# Recognising a strand and its flanking helices on an SDR oxidoreductase

This site on an SDR family oxidoreductase from Rhodococcus posed a mixed chemical problem: a strand offered backbone hydrogen bonds, while the neighbouring helices presented both hydrophobic and acidic side chains.

Target: MPSSPLRAAGLSLTKSLANEFGADGVRVVAMLVGIIRSGQIVRPAVEAGRDIEEYLAKVADRMKIPLGRVGEPHEFGDTAAFLLSPRAGYLTGTAVHVDGGFCPVI

Starting 70-residue minibinder: MRELHIIFPPGMSEAEREAIARQIVERVLDAGLSLDDVVVAAPGYYDENGNVVYNPEVMTLREYIERYRQ

Predicted starting complex, target first:
């Protein structure tokens, strides 16, 4: 279960800060990131000389990621870019999952 | 795993941003979270083609408050 006291505390803080500082124009948004391709994630395959793409496909399968793959760094970065932009100006006090559906709760 | 983003509006003075950031530090620590899990950013903007053009000071809250230590 991806829920934890730290996740709950972070979501509560996100809402509380948005409520407190919204009048100042400050937005507060959490990103809840799933499994993204990184050096750390691929290191076991690199060290064992395994095919990295086959390894990542097995990770996605073992973790039951609904989209059937791990995410790419730009998929995280593009979401962050949107959230920081004026086009997301009505988004505050909320969280966005960037996880291919991995987390089973909203 | 999680990143909490504090997004300051355009036009907010540096002094006001610092004052708000200091209040947020206390709230983050009281919640049992790390200052390294919080990101502070100015908003991006769009160019004439609709692309996001970043001109942000984007850093962790820890880095942000360290720039104002005096």
């Amino acid at each position: 279960m991806p829920s934890s006291p730290l996740r709950a505390a972070g979501l509560s803080l996100t809402k509380s800060l948005a409520n407190e500082f919204g009048a100042d124009g400050v937005r507060v948004v959490a990103m809840l990131v799933g499994i993204i391709r990184s050096g750390q994630i691929v290191r076991p395959a690199v060290e064992a000389g395994r095919d990295i793409e086959e390894y990542l496909a097995k990770v996605a399968d073992r973790m039951k990621i609904p989209l059937g793959r791990v995410g790419e760094p730009h998929e995280f970065g593009d979401t962050a870019a949107f959230l920081l932009s004026p086009r997301a100006g009505y988004l505050t006090g909320t969280a966005v999952h960037v996880d291919g559906g991995f987390c089973p709760v909203i | 795993m999680r990143e909490l983003h504090i997004i300051f509006p355009p036009g907010m003075s540096e002094a006001e941003r610092e004052a708000i950031a200091r209040q947020i530090v206390e709230r983050v620590l009281d919640a049992g979270l790390s200052l390294d899990d919080v990101v502070v950013a100015a908003p991006g903007y769009y160019d004439e083609n609709g692309n996001v053009v970043y001109n942000p000071e984007v850093m962790t809250l820890r880095e942000y408050i360290e720039r104002y230590r005096q």

All structures and binding changes were computed, and none was measured experimentally. Each design was made from, and compared with, the best so far, called the template.

## The helix face and the paired strand

The design with glutamine in place of binder Arg27 and lysine in place of Val52 was predicted to be strongly affinity-lowering. Arginine had hydrogen-bonded to target Ser16 and formed a salt bridge with target Glu20; glutamine replaced these with a hydrogen bond to Glu20. Position 52 lost a marginal contact and the binder shifted, so neither mutation could be blamed alone.

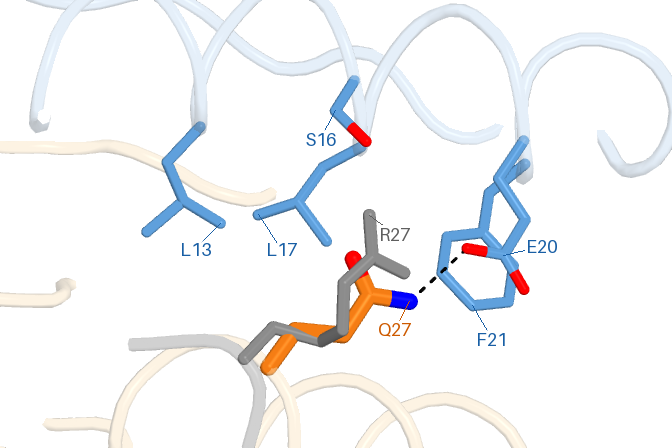
Glutamine in place of binder Arg27, with the old side chain gray, the new orange, and target residues including Ser16 and Glu20 blue. Here and below, any dashes link polar atoms that lie close in one sampled model; only those that persist from model to model count as bonds in the text.

For arginine in place of binder Gln23, the affinity prediction was an improvement, and this design became the template. Arginine kept the packing against target Phe21 and added a salt bridge to target Glu20, the likely source of the gain in this setting.

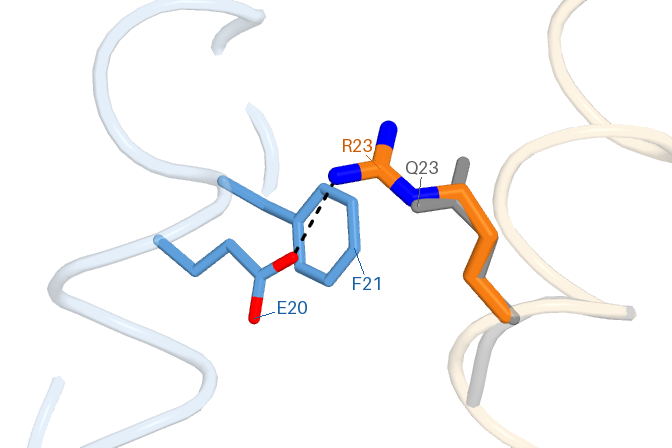
Arginine in place of binder Gln23, with target Glu20 and Phe21.

Swapped into the template, leucine in place of Ile7, asparagine in place of Glu16 and aspartate in place of Pro56 impaired predicted binding. Leucine retained the contacts with target Arg27 and Leu84, asparagine removed a like charge near target Asp24, and position 56 stayed unengaged. The contacts did not explain the decline.

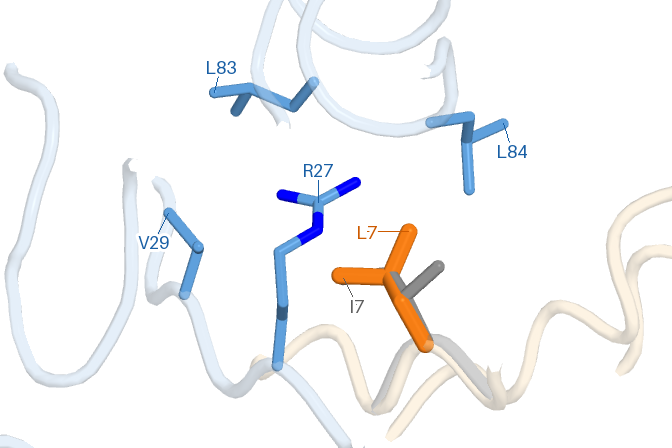
Leucine in place of binder Ile7, with target Arg27 and Leu84.

With leucine in place of His5 and tryptophan in place of Leu33, the binder's modelled hold was neither tighter nor looser. Leucine traded target Leu84 for Leu83, and tryptophan settled against target Gly10 and Leu13. Losses elsewhere, including the hydrogen bond to target Ser16, may have offset this packing.

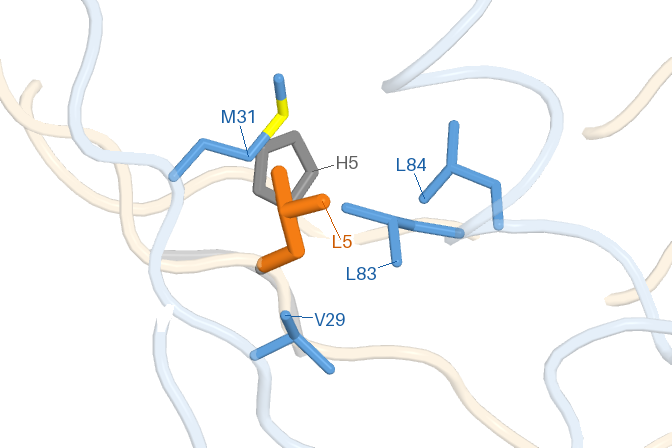
Leucine in place of binder His5, with target Met31, Leu83 and Leu84.

When glycine was put in place of binder Arg27, predicted binding went down. The interactions with target Ser16, Leu17 and Glu20 vanished with the side chain, suggesting that arginine's reach and charge suited this helix.

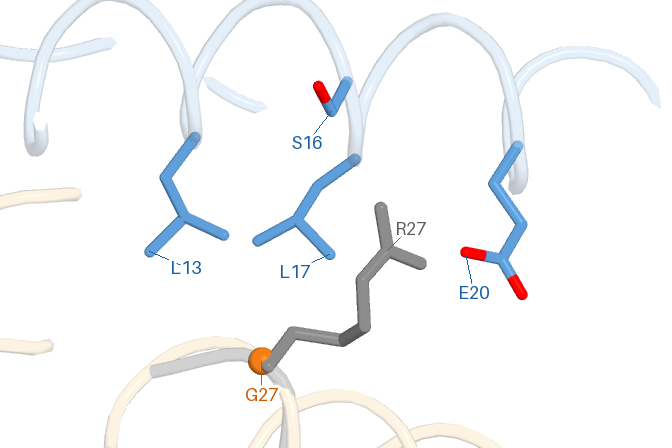
Glycine in place of binder Arg27, with target Ser16, Leu17 and Glu20.

## Around the ends of the binder helix

Tryptophan in place of Leu33 and glutamine in place of Pro43 were predicted to make the binder more potent at binding, and both entered the template. Tryptophan lay against target Gly10 and Leu13, which leucine had only grazed. Glutamine hydrogen-bonded to target Arg27 and met target Ser85 and Pro86. Neither mutation was tested alone, so the credit belonged to the pair.

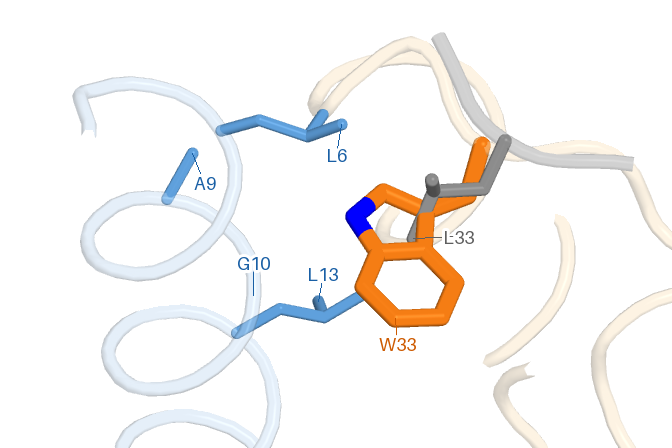
Tryptophan in place of binder Leu33, with target Gly10 and Leu13.

The design with threonine in place of binder Glu16, valine in place of Ile20 and asparagine in place of Ala31 was computed to be affinity-preserving. Both the like charge near target Asp24 and the packing against it disappeared, while valine still reached target Phe21 and asparagine target Leu13.

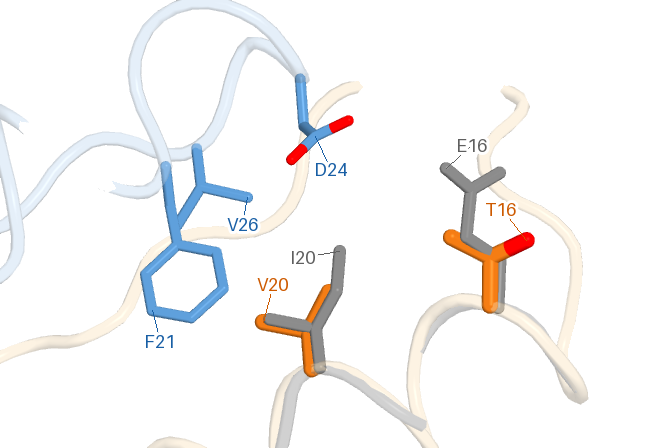
Valine in place of binder Ile20 and threonine in place of Glu16, with target Phe21 and Asp24.

## Along the paired strand

For leucine in place of binder His5 and valine in place of Pro56, predicted affinity showed no real departure from the template. Both new side chains reached target Leu84, but binder Leu4 lost target Leu13, Thr14 and Ala30, perhaps cancelling the benefit.

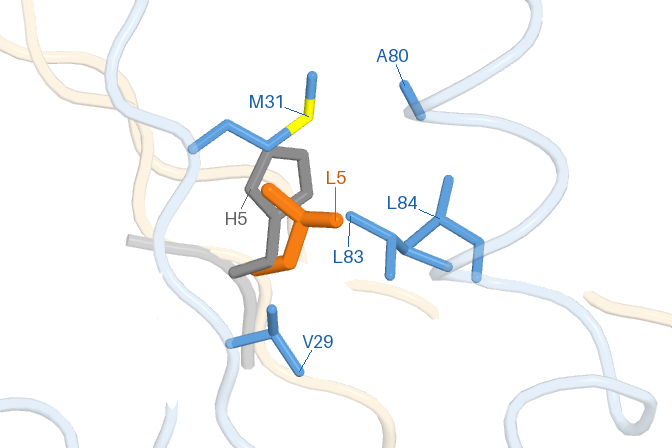
Leucine in place of binder His5, with target Val29, Met31, Leu83 and Leu84.

Introduced into the template, glutamine in place of Met1, lysine in place of Glu3 and glutamine in place of Arg23 left modelled binding essentially unaltered. Backbone bonds to target Val33 and Met31 survived. Position 1 lost its packing and position 23 its salt bridge, so that bridge appeared dispensable in this combination.

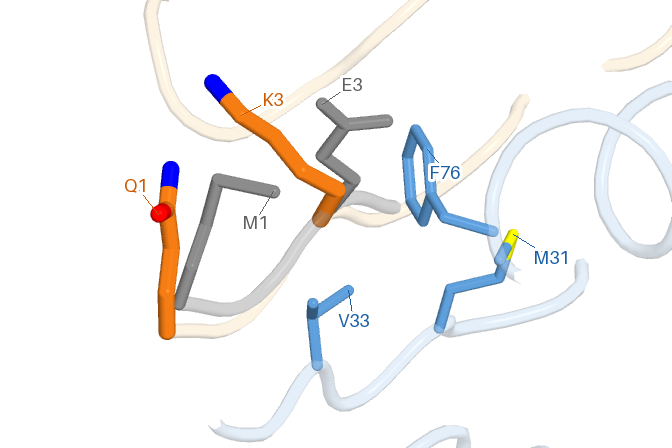
Glutamine in place of binder Met1 and lysine in place of Glu3, with target Met31, Val33 and Phe76.

Asparagine in place of Leu4 loosened the binder's predicted hold. Leucine had nestled among target Leu13, Thr14, Val28 and Ala30. Asparagine made only glancing contacts, and its amide probably suited this largely nonpolar patch poorly.

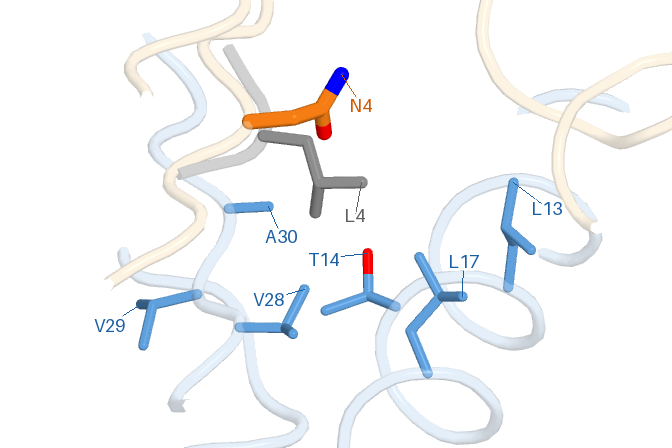
Asparagine in place of binder Leu4, with target Leu13, Thr14, Val28 and Ala30.

With alanine in place of binder Glu3, leucine in place of His5 and isoleucine in place of Leu29, predicted binding went up, and all three were carried forward. The backbone pairing held, and leucine added target Leu83 and Leu84 to histidine's contact with Met31. Binder Val40 and Tyr54 also gained contact with target Leu84, while position 29 stayed off the interface. Leucine at position 5 had twice appeared without net benefit, so it could not take sole credit.

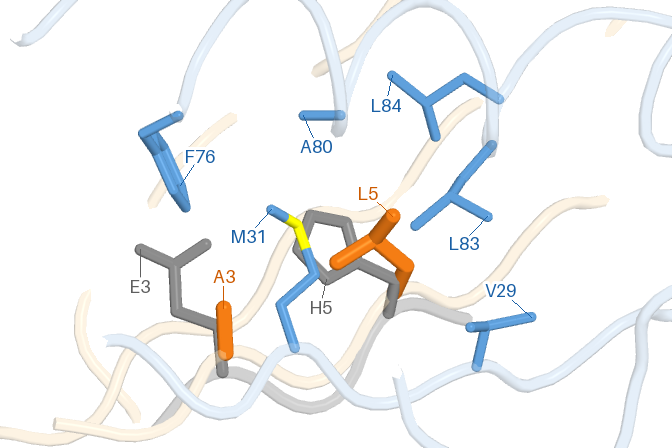
Leucine in place of binder His5 and alanine in place of Glu3, with target Met31, Leu83 and Leu84.

## The loop after the strand

Lysine in place of Met12 was predicted to leave the binder about equally potent at binding. It exchanged packing against target Val26 for contacts with target Asp24, including a salt bridge and a hydrogen bond to its backbone. The cost of desolvating the charges may have evened the trade.

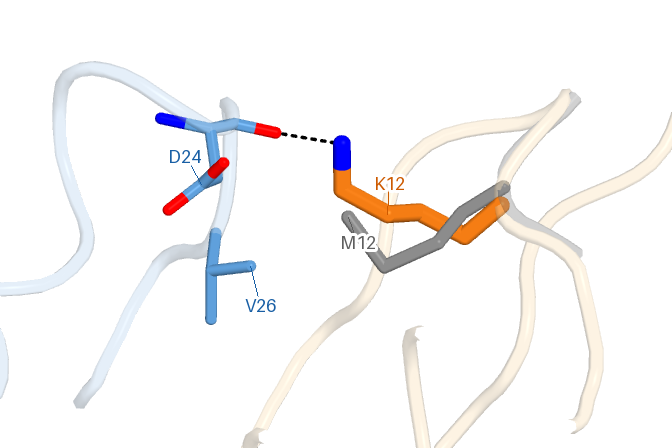
Lysine in place of binder Met12, with target Asp24 and Val26.

Phenylalanine in place of binder Pro9 was modelled as affinity-lowering. Proline had fitted against target Gly25 and Val26; phenylalanine kept only Val26. The binder moved and its strand pairing slipped by one residue, suggesting that the compact, rigid proline helped set the register.

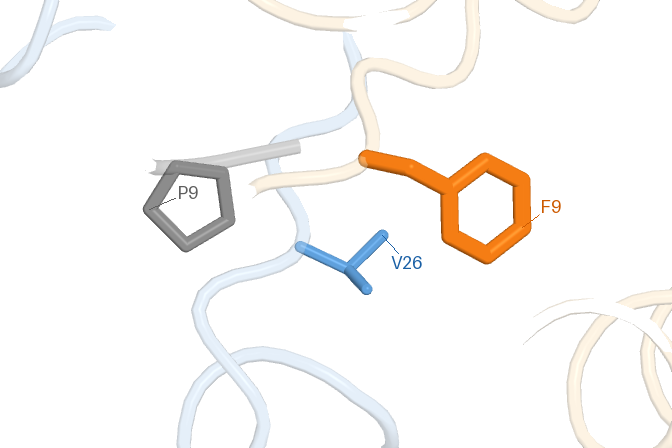
Phenylalanine in place of binder Pro9, with target Val26 and the old binder laid onto the new pose.

## Side chains on either side of the sheet

For phenylalanine in place of binder Met1 and threonine in place of Leu5, the prediction was a decline in affinity. Position 1 lost its backbone bond to target Val33 and its packing there and against target Phe76. Threonine kept the backbone bond to target Val29 but lost target Met31, Leu83 and Leu84. Either mutation could have been responsible.

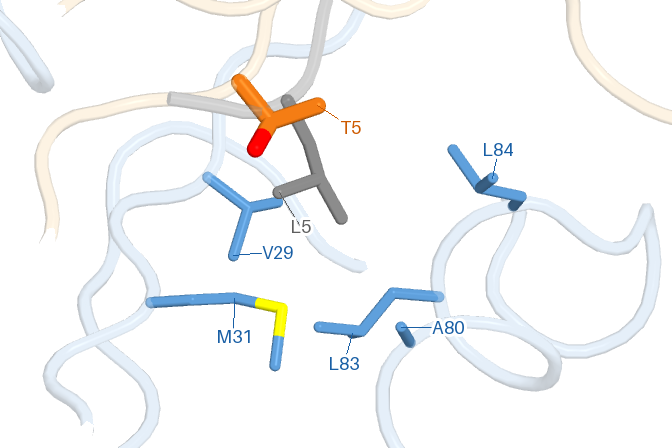
Threonine in place of binder Leu5, with target Met31, Leu83 and Leu84.

Swapped into the template, phenylalanine in place of Met12, tyrosine in place of Arg23 and arginine in place of Tyr54 greatly impaired predicted binding. Phenylalanine added contact with target Asp24, but tyrosine offered target Glu20 a hydrogen bond instead of a salt bridge, and position 54 let go of target Leu84, Ser85 and Pro86. These losses may have compounded each other.

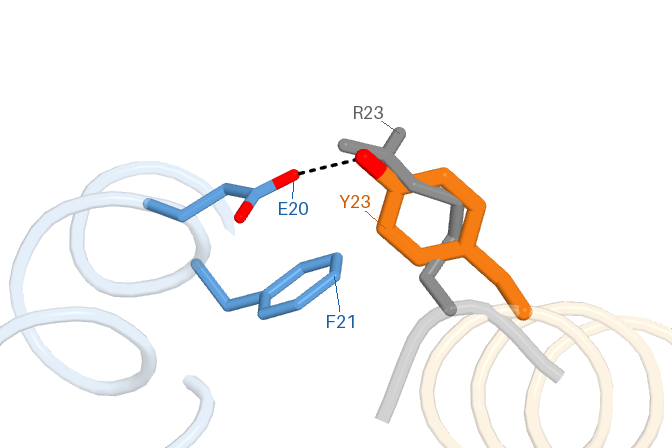
Tyrosine in place of binder Arg23, with target Glu20 and Phe21.

With methionine in place of Phe8, leucine in place of Ala31 and aspartate in place of Ala42, the binder's computed hold was looser. Methionine only brushed target Val26, where the ring had packed, and leucine kept the contact with target Leu13. Aspartate brought a charge near hydrophobic target Leu84, possibly explaining why binder Leu5 and Val40 withdrew from it.

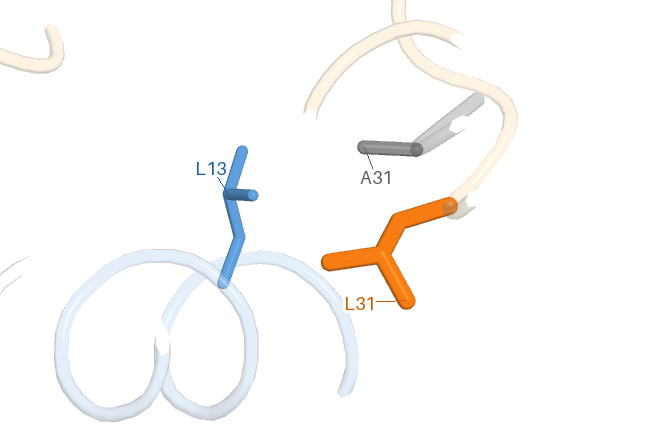
Leucine in place of binder Ala31, with target Leu13 and the old binder laid onto the new pose.

When aspartate was put in place of binder Ile6, predicted binding fell sharply. Isoleucine had scarcely met the target, whereas aspartate formed a backbone bond and a salt bridge with target Arg27. Binder Tyr54 lost target Leu84, but the contacts hardly explained so large a fall. Aspartate, a poor strand former, may have disturbed the binder's own fold.

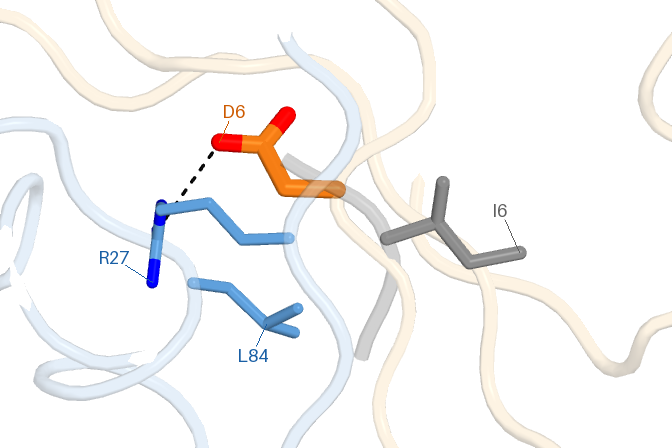
Aspartate in place of binder Ile6, with target Arg27 and Leu84 and the old binder laid onto the new pose.

## The interface as a whole

The best design carried alanine in place of Glu3, leucine in place of His5, arginine in place of Gln23, isoleucine in place of Leu29, tryptophan in place of Leu33 and glutamine in place of Pro43. It was predicted to bind far better than the start, through a confidently modelled interface.

Final sequence: MRALLIIFPPGMSEAEREAIARRIVERVIDAGWSLDDVVVAAQGYYDENGNVVYNPEVMTLREYIERYRQ

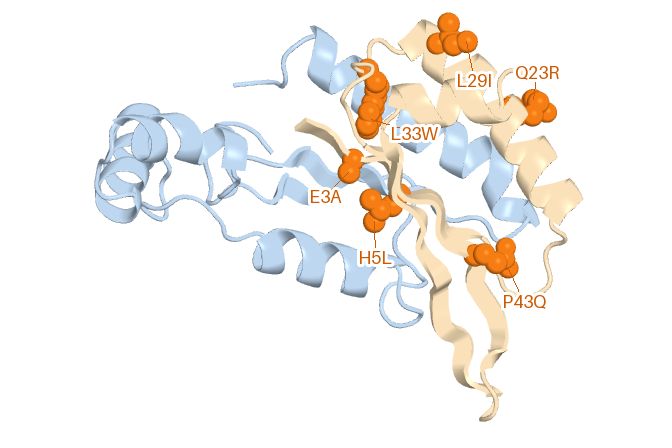
The final complex, with the target pale blue, the binder pale orange and the mutated side chains as orange spheres.

The predictions favoured a binder strand whose positions 1, 3, 5 and 7 paired with the target backbone, with hydrophobic side chains at positions 4 to 8 and proline at 9. On the binder helix they favoured arginine at 27 and, less consistently, at 23, both facing target Glu20. Tryptophan at 33 against target Leu13 and tyrosine at 54 against target Leu84 to Pro86 were supported only by combined mutations. The predictions disfavoured asparagine at binder position 4, aspartate at 6, phenylalanine at 9 and loss of the arginine at 27, and a new salt bridge did not by itself guarantee a gain.